The target is a Pseudomonas protein of the DUF6392 family, or possibly one domain of it: MHTKTIETLTRALGHTYTELTTKGEIPKLPLQPLLKGSDNEDLIMSPAIGVEMWFDTEELKLQQIIISLLPTDEGISIYTGTLPEPFSQITDQAKARSVLGEPHQSLSERVIPGSGGKIFGGWDGYYLDQSKQRRVGFRYTKEKAVCAIGFKLTGKSFI

The starting design is a helical minibinder of 91 residues: DEDDDYYEELFKKIIRVLKKIKKKKKKKKSPDEILDIFFKLMDEVIDLYKEGKISKKQLKKLFKIIFNFLKEVFGDDFSLIRYLYKYIVKN

A model of the two together, with the target as the first chain:
Amino acid sequence: MHTKTIETLTRALGHTYTELTTKGEIPKLPLQPLLKGSDNEDLIMSPAIGVEMWFDTEELKLQQIIISLLPTDEGISIYTGTLPEPFSQITDQAKARSVLGEPHQSLSERVIPGSGGKIFGGWDGYYLDQSKQRRVGFRYTKEKAVCAIGFKLTGKSFI
Amino acid sequence: DEDDDYYEELFKKIIRVLKKIKKKKKKKKSPDEILDIFFKLMDEVIDLYKEGKISKKQLKKLFKIIFNFLKEVFGDDFSLIRYLYKYIVKN
């Protein structure tokens, strides 16, 4: 069920859960921590299949949106709706780098602990504006296909 | 109890290693080097659990600590944390 466009959600970064639900921009769903019982953990909801929204604990401001595009593990919900330009064209690492240039940050391929040999295929990160307040990241399969896209406010990362 | 000894030793190592990553220093580790440190710690926790030296409850506690640091360092663009939790901690 795809009720919201990704472009609308990415403009929601920095807005509070209350603002977004009051305006009807996202459904009023319970916020849950990633790990039950953790302190100071961001709170998560899924407004559509394959889409997650992460809110900080202090003001419930939207910090990150994660879109899952390929089934990299069992039980992963996949987003099949439209993507805003230029992201609709970016299906692999070569295309990401051709369209967006050299990544501002990157991570190399490695084995995922405890996964029975599954591969983290790498990640590329790009700032979306001159102020460097927003960032988009591309997670890759071992074949370098884009398996997830994340939109994030950059102020909470040490990297 | 003997399980507590292994748990306490690894807990102290995890806290010490990960706090060093957060400190500002002239010589910074690359994102790849930092991720390798996190993955190595995760492997150590998994190994002790598979060897029966820590409980599943202790495994979950150690992974929660590691995940909190990982999120602080790399941010939320790095969705890998969620799958490690579901894959390892749930079963």
């Amino acid at each position: 069920m795809h009720t919201k466009t990704i472009e609308t959600l990415t403009r929601a970064l920095g807005h509070t859960y209350t603002e977004l639900t009051t305006k009807g921009e996202i459904p009023k769903l319970p916020l849950q921590p990633l790990l039950k019982g953790s302190d100071n953990e961001d709170l998560i909801m899924s407004p559509a299949i394959g889409v997650e929204m992460w809110f900080d604990t202090e003001e419930l401001k939207l910090q990150q949106i994660i879109i899952s595009l390929l089934p990299t593990d069992e039980g992963i919900s996949i987003y099949t709706g439209t993507l805003p330009e230029p992201f609709s064209q970016i299906t692999d690492q070569a295309k990401a780098r051709s369209v967006l240039g050299e990544p501002h940050q990157s991570l190399s391929e490695r084995v995922i602990p405890g996964s029975g040999g599954k591969i983290f295929g790498g990640w590329d990160g790009y700032y979306l504006d001159q102020s460097k307040q927003r960032r988009v990241g591309f997670r890759y399969t071992k074949e370098k296909a884009v398996c997830a896209i994340g939109f994030k406010l950059t102020g909470k990362s040490f990297i | 109890d003997e399980d507590d000894d292994y748990y306490e030793e690894l807990f102290k190592k995890i806290i010490r290693v990960l706090k060093k990553i957060k400190k500002k220093k002239k010589k910074k580790k690359s994102p790849d080097e930092i991720l390798d440190i996190f993955f190595k710690l995760m492997d150590e926790v998994i190994d002790l659990y598979k060897e029966g030296k820590i409980s599943k409850k202790q495994l979950k506690k150690l992974f929660k600590i590691i995940f909190n640091f990982l999120k602080e360092v790399f941010g939320d663009d790095f969705s890998l944390i969620r799958y490690l939790y579901k894959y390892i901690v749930k079963n």

The site spans target strands bearing E52, W54, Q64, I66, L107, W123, R135, R139 and K152. Around them lie loops, including those with L34 and L35, R110 to F120, and T154 to I159. Every structure and binding outcome here is computed, not measured. The starting design is the current lead until a variant outperforms it.

N68D changes a residue in binder helix 3 that has no steady target contact. Put simply, the binder is predicted to stick just as before. The aspartate makes no steady contact either, which probably explains why the added charge is tolerated.

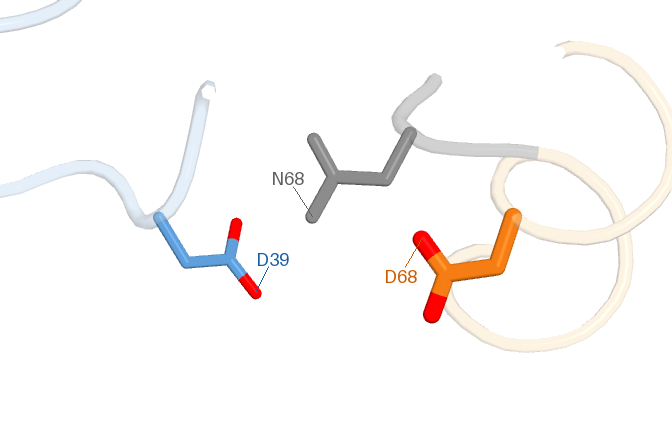
N68D near target D39, with the old side chain gray, the new one orange and target residues blue. These views use one predicted model apiece and draw its polar contacts as dashes; a bond that most other predictions lack is treated as absent in the text.

V73I alters a helix 3 residue that packs on target I159 and forms backbone hydrogen bonds with F158 and I159. The variant is expected to bind about as well as the current lead. Isoleucine keeps both interactions with I159, apparently enough despite losing the bond to F158.

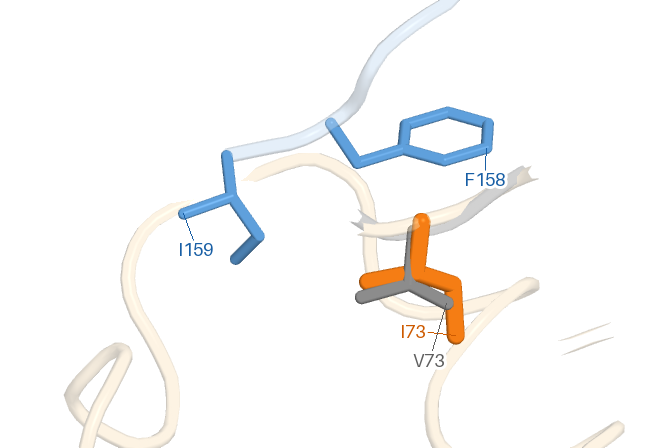
V73I with target F158 and I159.

G75H replaces a glycine in the loop between binder helices 3 and 4, where it grazes target Q64, K152 and S157. Predicted binding is flat. Histidine lies against K152 and S157 and adds hydrogen bonds to K152 and the T154 backbone, so new contacts need not bring a gain.

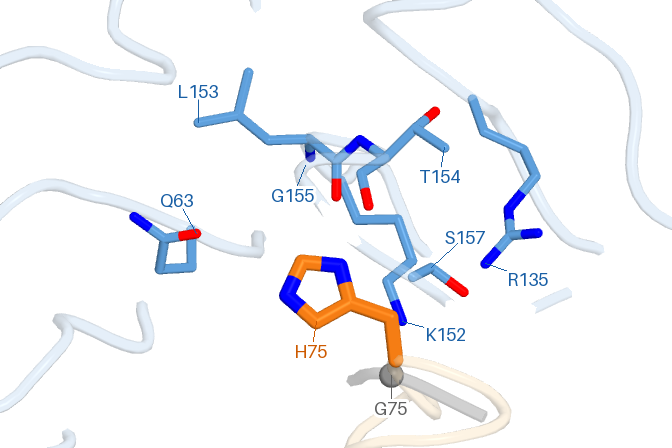
G75H with target residues including K152, T154 and S157.

L80I + I88L changes two helix 4 residues, which rest on target F120 and P113 respectively. The modelled grip on the target stays the same. I80 still meets F120 while L88 moves to G114, suggesting that these similar hydrophobic side chains do much the same job.

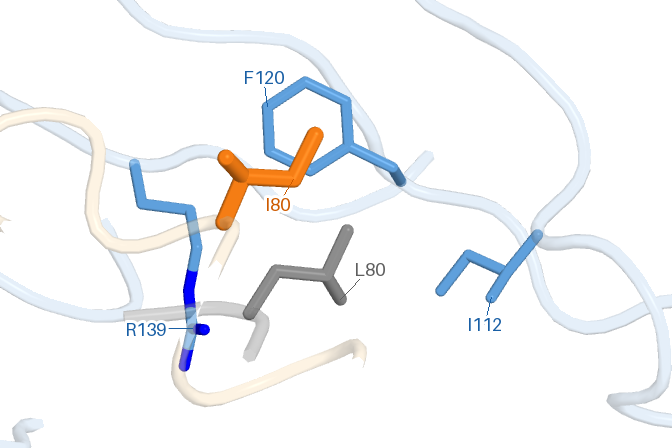
L80I with target I112, F120 and R139.

In P31M + I46V, both in helix 2, the proline skims target S106, L107 and I159, and the isoleucine packs on P113. This variant is expected to match the current lead. M31 reaches Q105 and L107, and V46 shifts to G114, with no net benefit. None of the mutations so far is kept.

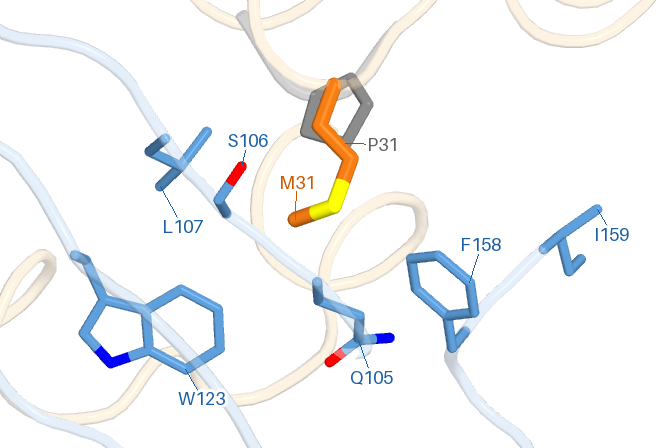
P31M with target residues including Q105, L107 and I159.

D43Y + D77Y replaces two aspartates. Binder D43, in helix 2, only brushes target P113, while loop residue D77 lies against W123, R135 and K152 and forms a salt bridge with R135. Predicted binding goes up, and this variant becomes the current lead. Y43 packs on target P113 and Y77 on W54. Burying aromatic surface may outweigh the lost salt bridge, but neither tyrosine is tested alone.

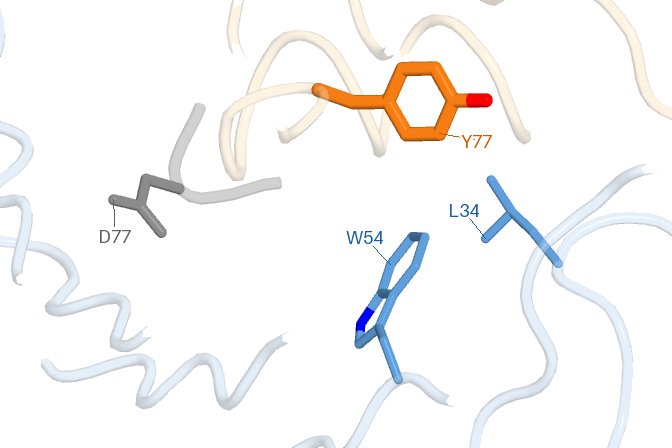
D77Y with target L34 and W54, the old binder laid onto the new pose.

D32G removes a helix 2 side chain that sits against target L107 and S108, hydrogen bonds to both the side chain and backbone of S108, and pairs with R110. Put simply, the binder is predicted to hold on far less tightly. Glycine manages only a backbone hydrogen bond to R110, and binder V73 loses its backbone bonds to target F158 and I159. The aspartate probably anchors this side of the interface, though glycine may also loosen the helix.

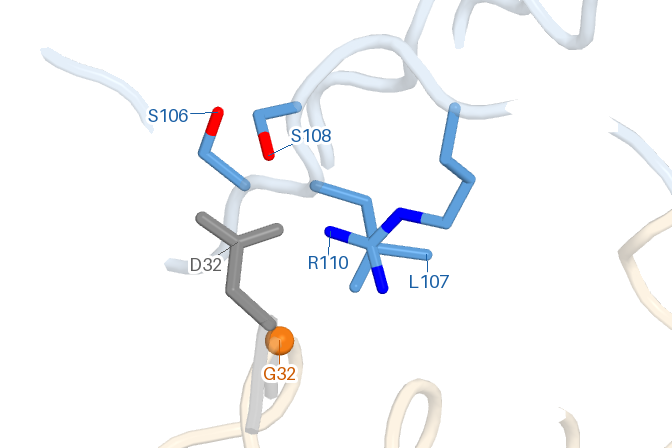
D32G with target S106, L107, S108 and R110.

I46L revisits the helix 2 contact with target P113. The variant is predicted to bind about as avidly as the current lead, which stays. Leucine covers both P113 and G114. Together with the earlier valine, this suggests that the exact aliphatic shape matters little here.

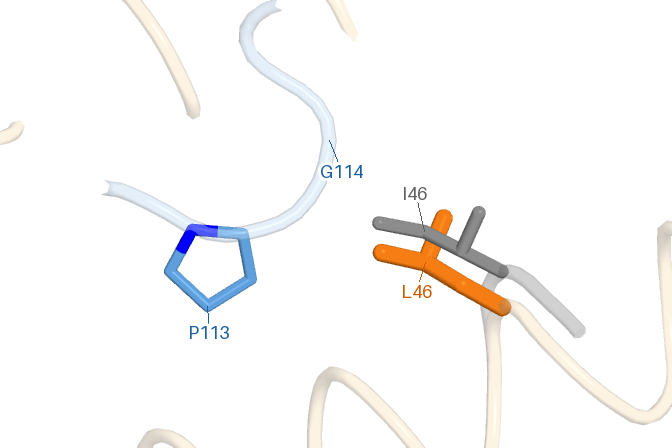
I46L with target P113 and G114.

S79D changes a helix 4 serine that, in the current lead, hydrogen bonds to target R139. Computed binding rises, and the mutation is carried forward. The aspartate lies against R139 and forms a salt bridge, plausibly a better match for arginine than a neutral hydroxyl. Contacts nearby also change and may contribute: binder D76 gains target T154 and G155, and Y77 gains Q105.

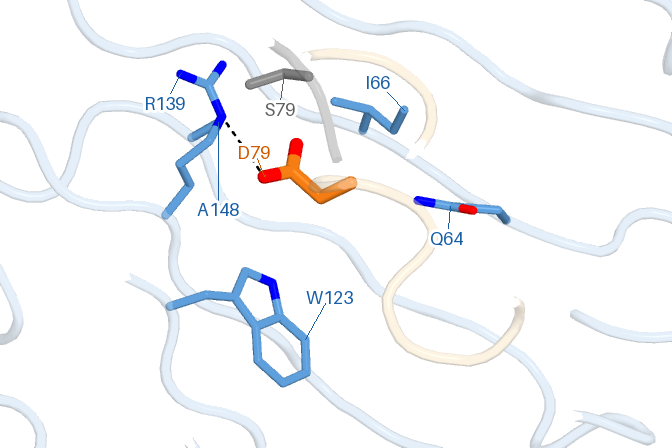
S79D with target residues including I66, W123 and R139, the old binder laid onto the new pose.

K22S + Y85F alters a helix 1 lysine at the fringe of target F158 and a helix 4 tyrosine resting on target L34 and L35. The pair is predicted to loosen binding. S22 remains marginal, and F85 has no steady contact. Losing the leucine patch is a plausible cause, although the two mutations are not separated.

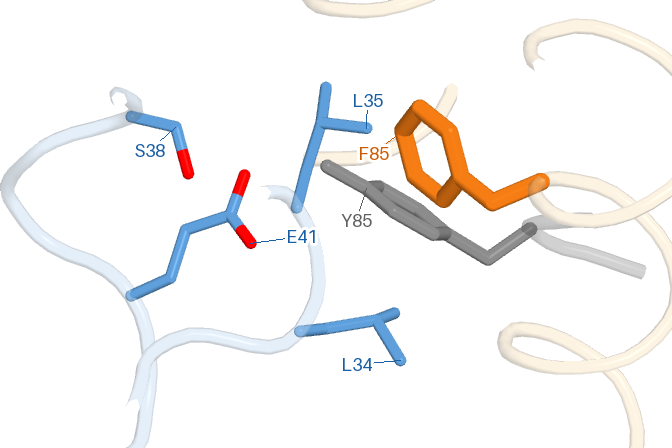
Y85F with target L34, L35, S38 and E41.

F39A trims a helix 2 ring that packs on target R110 and P113. This variant is predicted to bind less avidly than the current lead. Alanine hardly reaches P113 and leaves R110 altogether, so it probably buries too little of this loop.

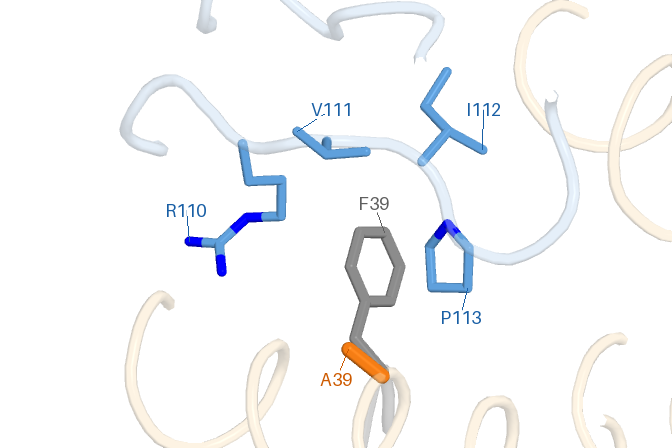
F39A with the target loop from R110 to P113.

K22L + F39I changes the same ring along with the lysine beside target F158. Predicted binding is sharply down. I39 still touches R110 and P113, and L22 now packs on F158, as do binder K19 and K23. These contacts do not explain the drop. A branched side chain may fit the loop worse than a flat ring, but L22 could also be responsible.

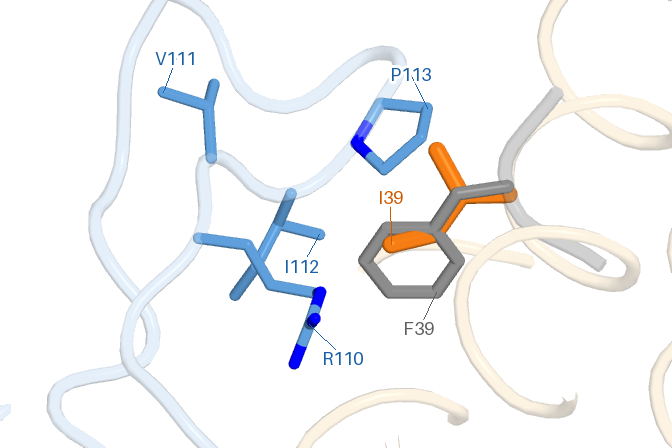
F39I with the target loop from R110 to P113.

L35N + R82P alters both main contact helices. Binder L35, in helix 2, packs on target L107 and R110. Binder R82, in helix 4, lies across E52, W54 and I66 and forms a salt bridge with E52. Put simply, the binder is predicted to stick far less tightly. It cannot be placed on the target with confidence, so its new contacts are unknown. A polar asparagine replacing a hydrophobic contact and a proline disrupting a helix could each do the damage.

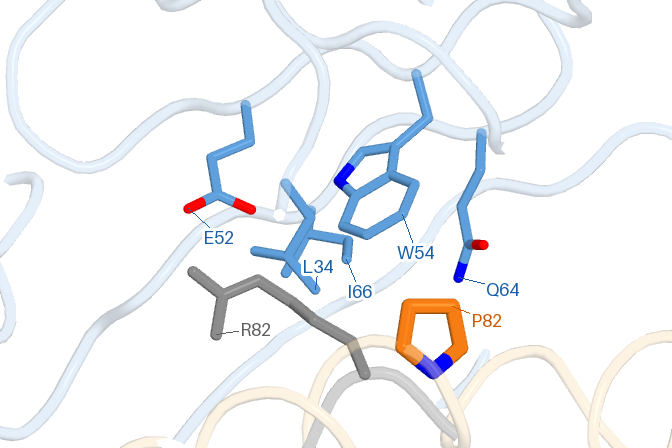
R82P with target L34, E52, W54, Q64 and I66.

F39L + G75N swaps the ring on target R110 and P113 and the loop glycine close to K152 and S157. The variant is predicted to bind less well than the current lead. L39 retains both partners, while N75 hydrogen bonds to K152 and touches S157. The earlier tolerance of histidine at 75 and the cost of F39A point toward the missing ring, without isolating it.

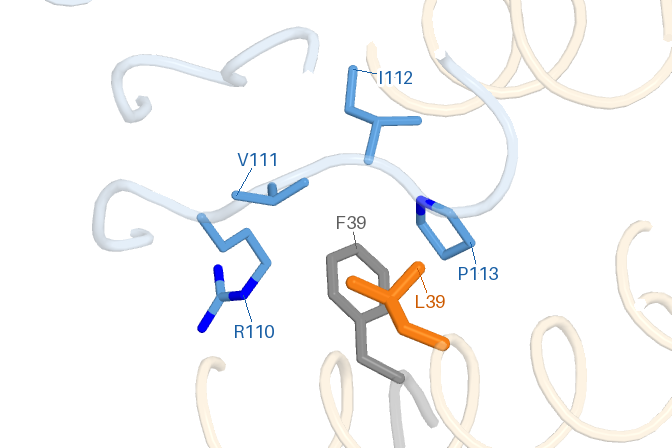
F39L with the target loop from R110 to P113.

K86R changes a helix 4 lysine that forms a salt bridge with target D73. Predicted binding is level with the current lead, and the mutation is not kept. Arginine packs on target D73 and I76 and hydrogen bonds to the E74 backbone, seemingly an even trade for the salt bridge.

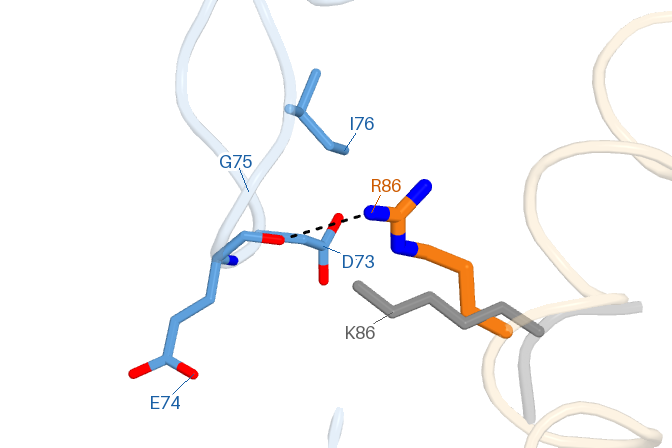
K86R with target D73, E74, G75 and I76.

The best design is D43Y + D77Y + S79D, which is predicted to bind better than the start and has a confidently modelled interface: DEDDDYYEELFKKIIRVLKKIKKKKKKKKSPDEILDIFFKLMYEVIDLYKEGKISKKQLKKLFKIIFNFLKEVFGDYFDLIRYLYKYIVKN

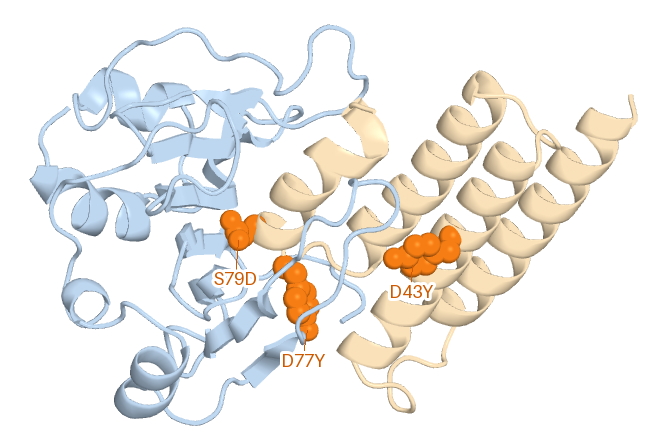
The final complex, with the target pale blue, the binder pale orange and side chains that differ from the start as orange spheres.

The predictions favor acidic side chains facing two target arginines: binder D32 at R110, where it also bonds to S108, and binder D79 at R139. They favor phenylalanine at 39, against target R110 and P113. Single mutations support each of these choices. The tyrosines at 43 and 77 are supported only as a pair. In the final model, Y43 covers target P113, while Y77 has moved from W54 to Q105, L107, W123 and I159.

On evidence from paired mutations, the models also favor keeping hydrophobic binder L35 on target L107, R82 across target E52 and W54, and Y85 on target L34 and L35. Binder positions 31, 46, 68, 73, 75, 80, 86 and 88 tolerate the changes tried but show no predicted gain. The changes to avoid are stripping the side chain from 32, shrinking 39 and, less certainly, making 39 aliphatic, making 35 polar or putting proline into helix 4.